# Minibinder against a BLUF domain-containing protein

## Target and site

The target is a BLUF domain-containing protein from Polymorphobacter. BLUF domains are flavin-binding modules that sense blue light.

Target sequence: MIQLAYRSTSIVDDGSSTFFITLAEIFEKSLINNAKRKITGVLAFNSGRFVQILEGAASDVDPMLATITTDRRHSGIHIMSRQSVGARSFGAWSMAFVGGGTSAGTIMNLLAECDPSSDAYRTAIGGLAKCIG

The site is largely greasy. Helical residues F19, F20, I21, L23, A24 and F27 lie near strand residues F45, A96, F97 and V98, with C131 and I132 close by. Acidic residues punctuate it: D14 in a loop, E25 and E28 on a helix. G99, G100 and G101 offer backbone but no side chain.

The starting binder is an 89-residue helical minibinder.

Starting sequence: SRGIRHIRRMFRLVEIASDQSEEFLAKLLKAIIEVQIELAKERGDEEALRELREAARELRELKEGGELSYEALYSIHRRLQRIFYRMIA

Predicted structure:
């Protein structure tokens, strides 16, 4: 089982109705598609920035990244990590959503800055999971 | 039809994102109002337009007065749902 994490930047202003139309569509389609492929994960958003984490078999997760990179709703996709994991961190959700909170923003910054092999990164993943509730 | 789907998806996002900041929820509700106004215009629903413009004013006043709270925002959310479902009934 792998955990793939990436970050990106919203193409449109997060104060616009177009942004929220797009966000709601991405979320709904991801929820449906992930359930079909036994993928679990989270989409985190704060101040125009996205972090998305996907968990599942490599054969299911890797093709999803290709689909995401051709999606015009994102720009500047940067892979933060792709690593083998023994257990899911977000296993209760086909796609959870986290956004807008100070804690979530701090955790997203840590994930973008930490070495994926570090204890700090693992702690930040756990922290993000706790933001879901 | 496209407007209806957009509005339904955004309502669902409000429900799923229940732990979001007041600022995020306020921006999302503003977006719902704007799209719902366009739907009301397309349908010629003058009562819905009046009610939606009132909701927009209330949301703006909450932001300007520093009175954004989850309770107030969810009250607006419920009102937008009532207007929407009446309009498309």
């Amino acid at each position: 089982m792998i955990q793939l994490a990436y970050r990106s930047t919203s193409i449109v202003d997060d104060g616009s109705s177009t942004f929220f139309i797009t966000l709601a569509e991405i979320f709904e389609k991801s929820l449906i598609n992930n359930a079909k492929r036994k993928i679990t994960g989270v989409l985190a958003f704060n101040s125009g920035r996205f972090v998305q984490i996907l968990e599942g078999a490599a054969s299911d997760v890797d093709p999803m990244l290709a689909t995401i990179t051709t999606d015009r709703r994102h720009s500047g996709i940067h892979i933060m990590s792709r690593q083998s994991v023994g257990a899911r961190s977000f296993g209760a959700w086909s796609m959870a959503f986290v956004g807008g909170g100070t804690s979530a923003g701090t955790i997203m910054n840590l994930l973008a800055e930490c070495d994926p092999s570090s204890d700090a990164y693992r702690t930040a993943i756990g922290g993000l999971a706790k933001c879901i509730g | 039809s496209r407007g209806i789907r957009h509005i339904r998806r955004m309502f669902r996002l409000v429900e799923i994102a229940s732990d979001q900041s007041e600022e995020f929820l306020a921006k999302l509700l503003k977006a719902i109002i704007e799209v719902q106004i366009e739907l009301a215009k397309e349908r010629g629903d003058e009562e819905a337009l009046r009610e939606l413009r009132e909701a927009a004013r209330e949301l703006r006043e909450l932001k300007e007065g520093g009175e954004l709270s989850y309770e107030a925002l969810y009250s607006i959310h419920r009102r937008l749902q009532r207007i929407f479902y009446r309009m498309i009934a």

Helix 1 of the binder carries H6, R9, M10, L13 and I16 to the target, a loop presents A17 to S21, and helix 2 adds F24, K27, L28, A31 and V35. Structures and outcomes here are all computed; nothing has been measured. Each candidate is compared with the parent, the best design so far.

## R9K, S21N, F24M and K27L

This candidate is predicted to be very harmful, and the parent stays. In the parent, R9 pairs with the target's E28, S21 hydrogen-bonds to the backbone of G100, F24 sits among F20, L23, F45 and F97, and K27 pairs with D14. The variant has no dependable modelled pose, so its new contacts are unknown. K27L removes a charge facing D14, which may contribute, but four substitutions share the result.

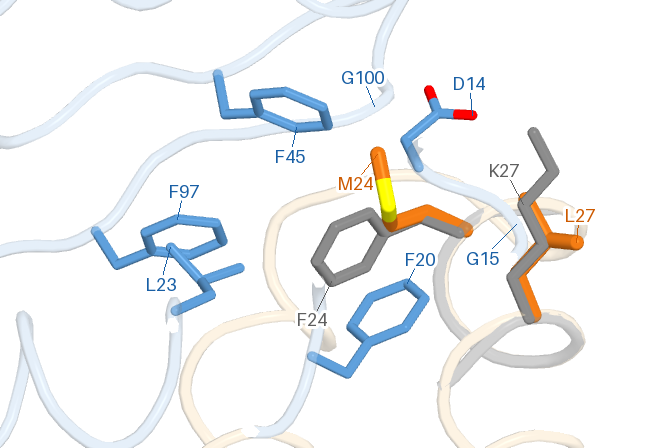
Binder substitutions F24M and K27L laid onto the parent's pose, old side chains gray and new ones orange, near target residues D14, F20, F45 and F97 in blue. These views use one predicted model apiece and draw its polar contacts as dashes; the text counts only contacts that most of the models share.

## K27R and L28A

The pair is predicted to be harmless: binding comes out about level with the parent, which stays. On helix 2, R27 still touches the target's F20 but pairs with D13 instead of D14. A28 also keeps its contact with F20, despite being much smaller than leucine. Arginine and lysine share a positive charge, which probably explains why this acidic corner accepts either.

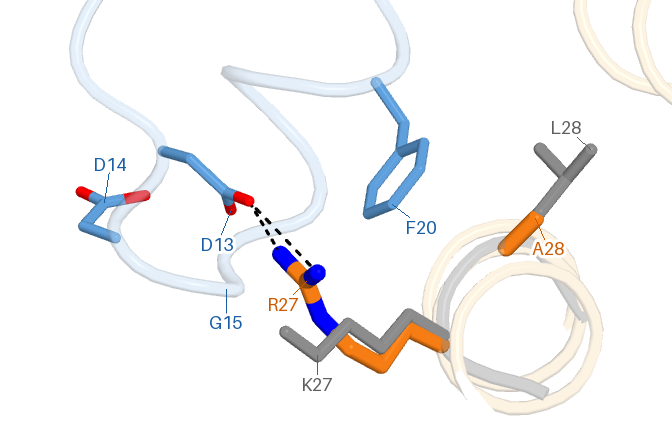
Binder substitutions K27R and L28A beside target residues D13, D14 and F20.

## F11L and L28A

This candidate is a better predicted binder and becomes the new parent. Position 11, on helix 1, has no steady target contact before or after the change. A28 again rests against the target's F20, as L28 did. The contacts therefore don't explain the gain, and the two substitutions can't be separated.

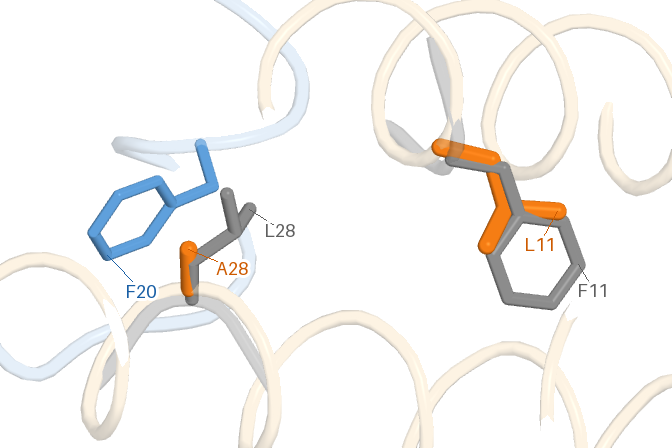
Binder substitutions F11L and L28A, with target residue F20.

## S18T, D19E, A28Q and L52I

The combination is predicted to impair binding severely, so the parent stays. S18 holds the target's F97 and G99 through backbone hydrogen bonds, while its side chain bonds to the backbone of I132. D19 touches C131, A28 touches F20, and L52 has no steady contact. No reliable pose emerges for the variant. The added bulk at three contact positions may be hard to fit, though none can be singled out.

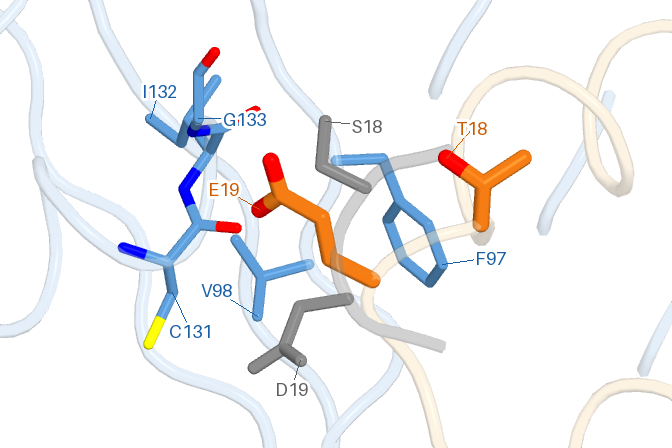
Binder substitutions S18T and D19E laid onto the parent's pose, near target residues F97, V98, C131 and I132.

## K27E and A31D

Both changes put an acid on helix 2, and the candidate comes out far behind in the prediction; the parent stays. K27 loses its salt bridge with the target's D14 and its contact with F20, and E27 makes no steady contact. D31 still touches S17 and F20 and adds F19. Elsewhere, binder E34 loses its hydrogen bond to S17. Repulsion between E27 and D14 is a likely contributor.

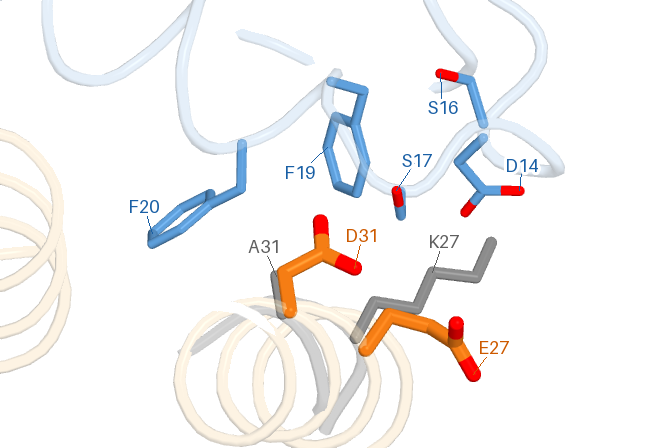
Binder substitutions K27E and A31D, near target residues D14, S17, F19 and F20.

## L13F, A17S, S18Q and D19K

Together these are expected to hurt badly, and the parent is kept. L13 lies against the target's L23, A24, F27 and F97; A17 also meets F97, S18 bonds to F97, G99 and I132, and D19 touches C131. The modelling gives no trustworthy placement for the variant. With four neighboring positions changed at once, the result can't be assigned to any of them.

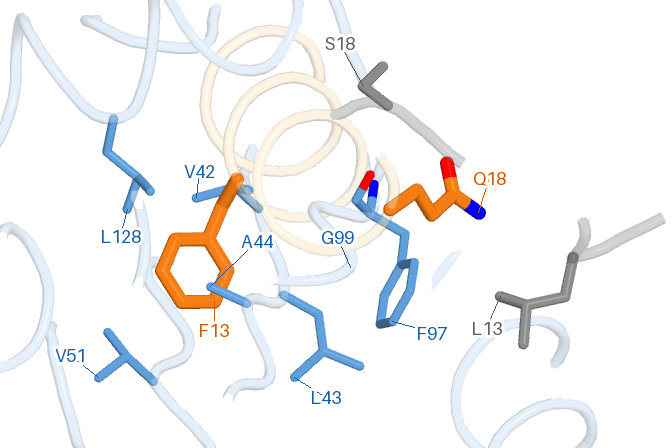
Binder substitutions L13F and S18Q laid onto the parent's pose, with target residues including F97, G99 and L128.

## S18D and K30F

This candidate is a poorer predicted binder, and the parent stays. D18 keeps the backbone hydrogen bonds to the target's F97 and G99 and its contact with I132, but loses the side-chain bond to the I132 backbone. K30 has only a marginal contact with G15, and F30 has no steady one. The unchanged K27 also loses its salt bridge with D14. Losing two polar links without replacement plausibly costs affinity.

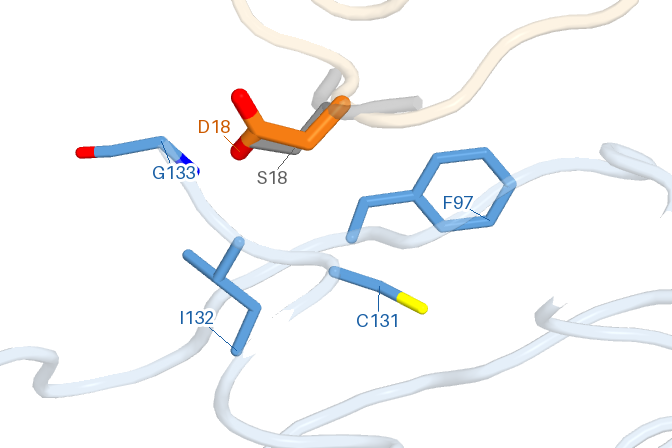
Binder substitution S18D, near target residues F97, C131 and I132.

## F24Y and A28V

The pair is predicted to be very harmful, leaving the parent in place. F24 is buried among the target's F20, L23, F45, F97 and G99, while A28 touches F20. The variant's pose is too uncertain to read. Tyrosine brings a polar hydroxyl into this greasy pocket, a probable problem, but A28V may share the blame.

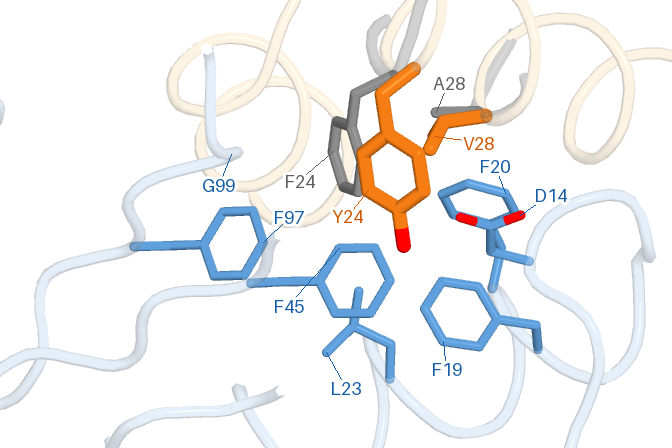
Binder substitutions F24Y and A28V laid onto the parent's pose, with target residues F19, F20, L23, F45 and F97.

## H6S, S18T, D19E and A28Q

Here, too, binding is predicted to be much impaired, and the parent stays. H6 touches the target's I21 from helix 1; S18, D19 and A28 hold the F97, G99 and I132 backbone, C131 and F20 respectively. The interface can't be modelled with confidence. S18T, D19E and A28Q have already appeared together in a failed candidate, so this one says little about H6S itself.

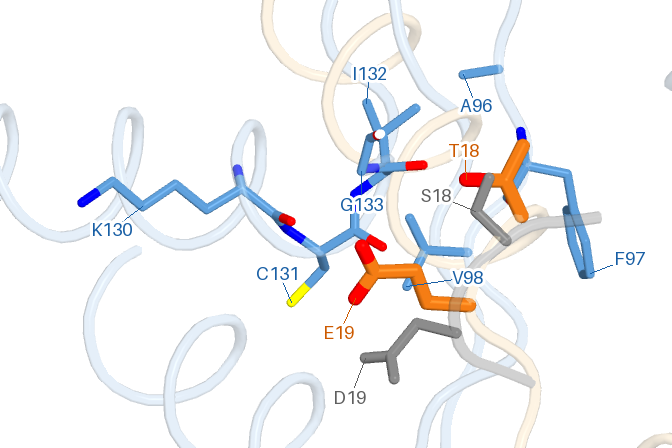
Binder substitutions S18T and D19E laid onto the parent's pose, near target residues A96, F97, C131 and I132.

## R12A and F24Y

This candidate falls far behind in the prediction, and the parent is unchanged. R12 has only a light contact with the target's E28 and L31, whereas F24 fills the pocket around F20, L23, F45, F97 and G99. The variant's contacts can't be trusted. The tyrosine hydroxyl is again a plausible cost, though R12A comes with it.

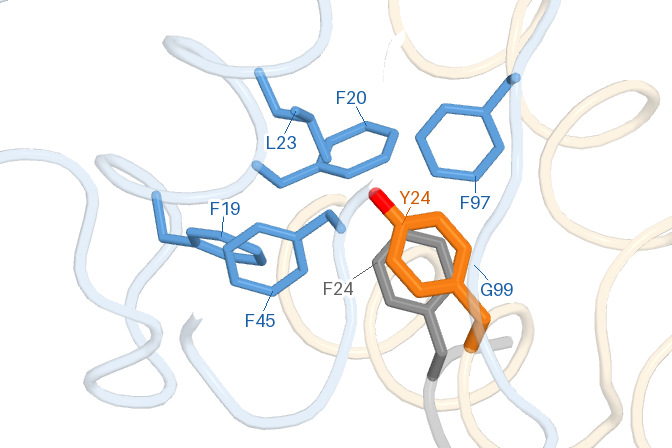
Binder substitution F24Y, with target residues F20, L23, F45 and F97.

## R9E and A31V

The two are expected to hurt greatly, so the parent stays. R9 forms a salt bridge with the target's E28 and also lies against A24 and E25; A31 fits against S17 and F20. No firm pose is available for the variant. Glutamate at position 9 would face two target glutamates, and that like-charge clash probably matters, but A31V is not tested apart from it.

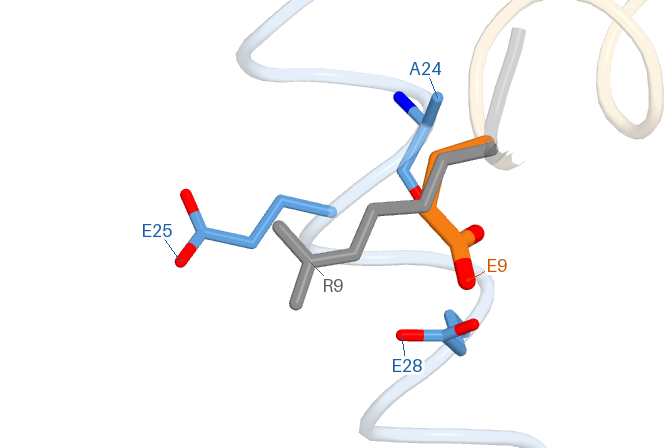
Binder substitution R9E laid onto the parent's pose, near target residues A24, E25 and E28.

## R9Q, A17V, D19Q and V35L

This set is predicted to be very harmful, and the parent remains. It alters R9 beside the target's E25 and E28, A17 against F97, D19 against C131, and V35 against I21. The variant's binding mode stays unresolved. Glutamine is neutral, so the salt bridge to E28 is no longer possible; that is one likely cost among four changes.

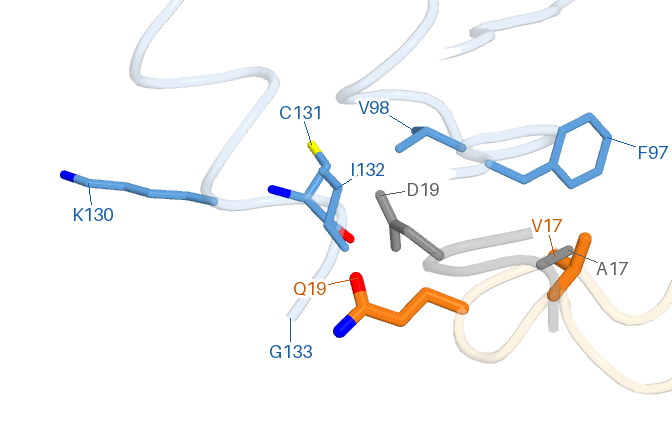
Binder substitutions A17V and D19Q, near target residues F97, V98, C131 and I132.

## R12Q, I16A, S18A and F24L

Binding is predicted to be strongly impaired, and the parent stays. I16 meets the target's F27, S18 bonds to the I132 backbone through its side chain, F24 sits in the F20, F45 and F97 pocket, and R12 lies loosely by E28 and L31. The variant yields no readable interface. Three contact side chains shrink, so lost packing is a reasonable suspect, without showing which loss counts most.

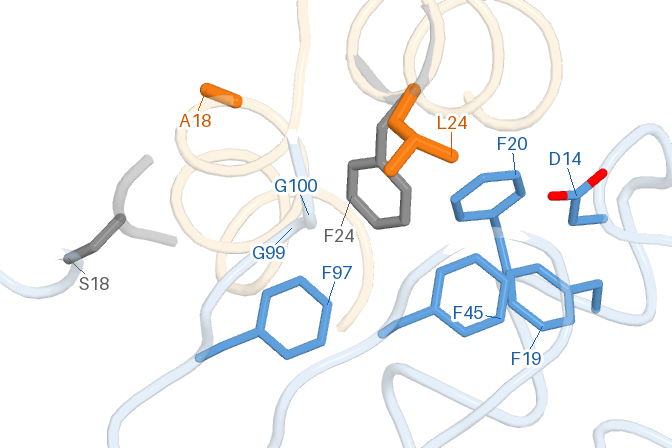
Binder substitutions S18A and F24L laid onto the parent's pose, with target residues including F20, F45, F97 and G99.

## M10P, R12K, L13D and S21P

This candidate is a far poorer predicted binder, and the parent is retained. M10 touches the target's F20 and I21, L13 fits among L23, A24, F27 and F97, S21 rests on G100, and R12 has a slight contact with E28 and L31. The variant's pose is unreliable. L13D would set a charge among greasy side chains, a likely penalty, though the two prolines may also do harm.

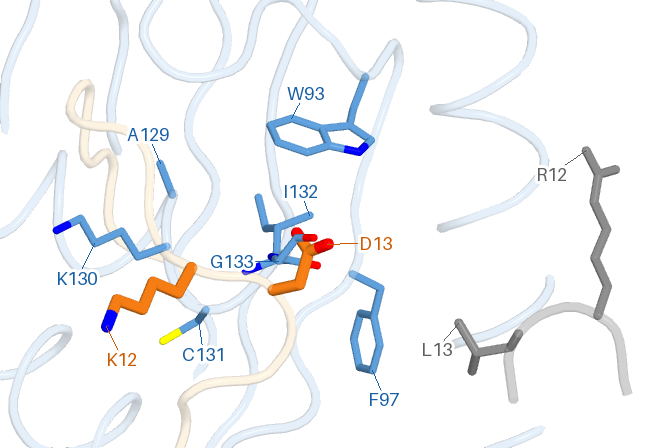
Binder substitutions R12K and L13D laid onto the parent's pose, with target residues including W93, F97, C131 and I132.

## R9M, S21Q, F24Y and A28L

The four are predicted to be very harmful together; the parent stays. R9 loses the charge that pairs with the target's E28, S21 is replaced beside G100, F24 changes in its aromatic pocket, and L28 returns beside F20. The new contacts can't be established. The lost charge at position 9 may weigh heavily, but nothing here isolates it.

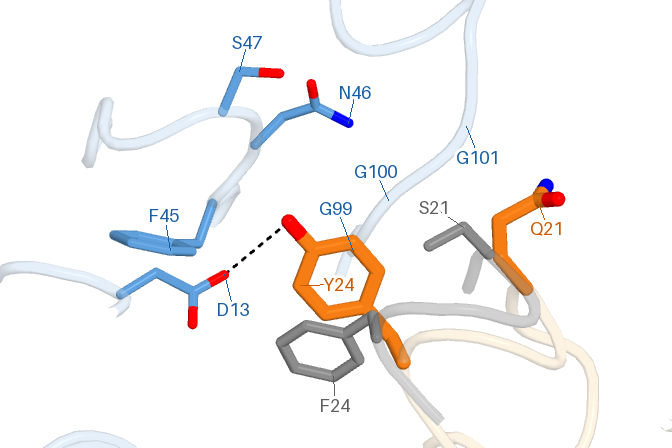
Binder substitutions S21Q and F24Y, near target residues F45, G99, G100 and G101.

## L13F and S18N

This candidate comes out ahead in the prediction and becomes the new parent. F13 keeps all of L13's contacts with the target's L23, A24, F27 and F97. N18 exchanges the side-chain bond to the I132 backbone for one to the F97 backbone, and adds contact with A96. Binder R9 gains a salt bridge with E25, and D19 now reaches V98. A larger aromatic ring at 13 plausibly suits this greasy patch, but the two changes arrive together.

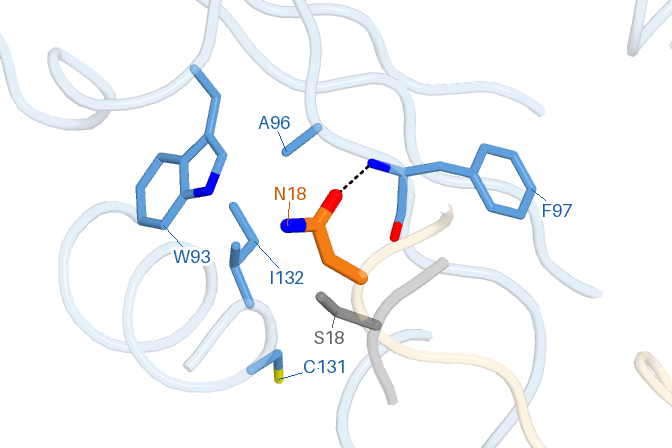
Binder substitution S18N, near target residues W93, A96, F97, C131 and I132.

## D19K and A56G

The pair is predicted to impair binding, and the parent stays. K19 keeps every contact of D19: backbone hydrogen bonds to the target's F97 and G99, plus V98 and C131. Position 56 touches nothing before or after. The losses lie elsewhere, in K27 to D14, E34 to S17 and V35 to I21, and they may account for the drop. How the substitutions cause them is unclear.

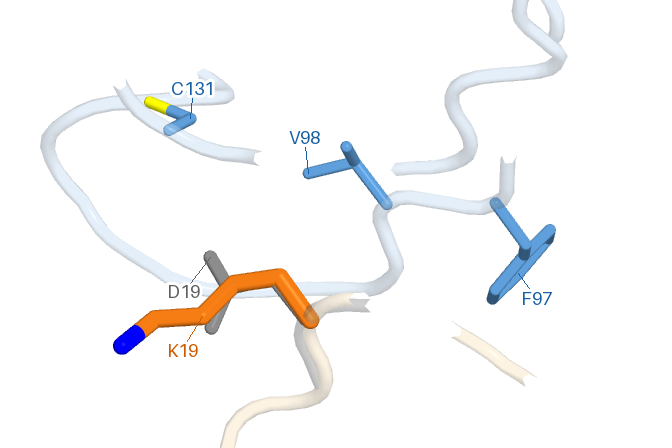
Binder substitution D19K, with target residues F97, V98 and C131.

## M10I, I16L, D19S and Q20M

This candidate is predicted to improve binding and is carried forward as the parent. I10 keeps the target's F20 and I21 but gives up A24; L16 still meets F27. S19 retains its backbone bonds to F97 and G99 and its touch on V98, while losing C131. M20 stays against F97, where a greasier side chain than glutamine may help. The contact changes are otherwise too small to explain the gain.

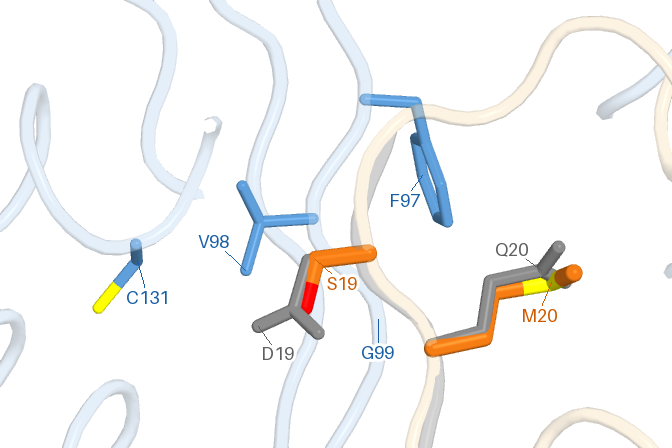
Binder substitutions D19S and Q20M, near target residues F97, V98, G99 and C131.

## F13L and N18Y

The pair makes a poorer predicted binder, and the parent stays. L13 keeps the target's L23, A24, F27 and F97 but loses F20. Y18 leaves A96 for W93 and C131, and its side chain bonds to the I132 backbone rather than that of F97. Binder S19 also loses V98. The smaller, non-aromatic side chain at 13 probably gives up some packing, though N18Y may matter as much.

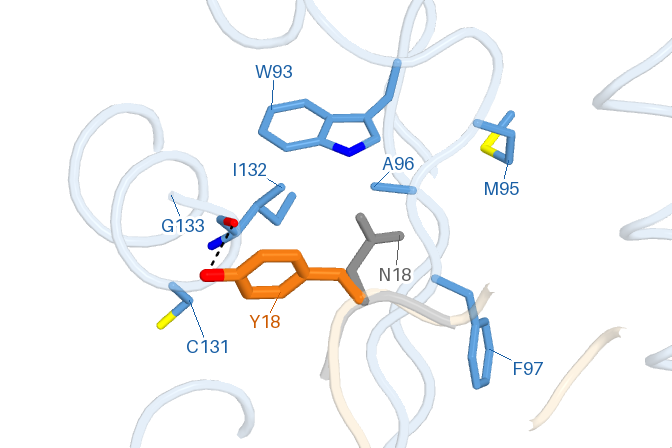
Binder substitution N18Y, with target residues W93, A96, F97, C131 and I132.

## Final design

The best design overall is the parent formed by M10I, I16L, D19S and Q20M, which also carries F11L, L28A, L13F and S18N. It is predicted to bind far better than the starting design.

Final sequence: SRGIRHIRRILRFVELANSMSEEFLAKALKAIIEVQIELAKERGDEEALRELREAARELRELKEGGELSYEALYSIHRRLQRIFYRMIA

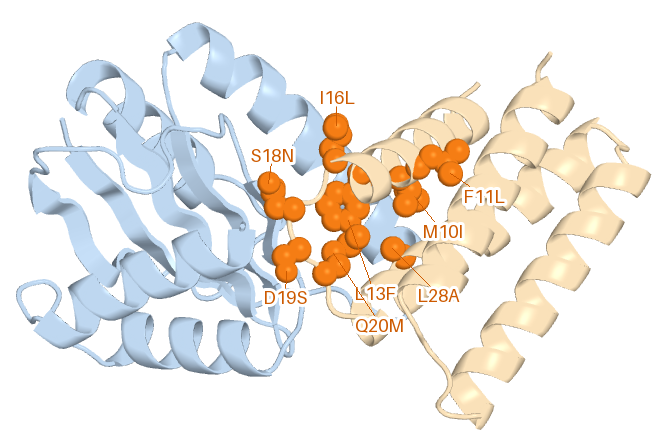
The whole final complex, target pale blue and binder pale orange, with side chains that differ from the start as orange spheres.

## What this target wants from a binder

The predictions favor a greasy core bordered by well-placed charge. F24 is its center, amid the target's F20, F45 and F97; every candidate with M, Y or L there fares far worse, always alongside other changes. Position 13 favors a large greasy side chain, with phenylalanine apparently ahead of leucine and aspartate best avoided. Isoleucine at 10 and leucine at 16 serve well, as do the original methionine and isoleucine.

At the edges, the predictions favor arginine at 9, facing E25 and E28: K, E, Q and M all occur in much poorer candidates, though never alone. Position 27 wants a positive charge near D14, from lysine or arginine; leucine and glutamate appear only in failures.

Where the binder comes close, small residues are the safer choice. Alanine suits 17, 28 and 31, although leucine at 28 also works in the starting design. Serine suits 21. In the loop, asparagine at 18 and serine at 19 belong to the best design, and both positions offer backbone hydrogen bonds to the target's strand. Bulkier or charged replacements there tend to accompany losses, but most were tested in groups, so these remain leanings rather than rules.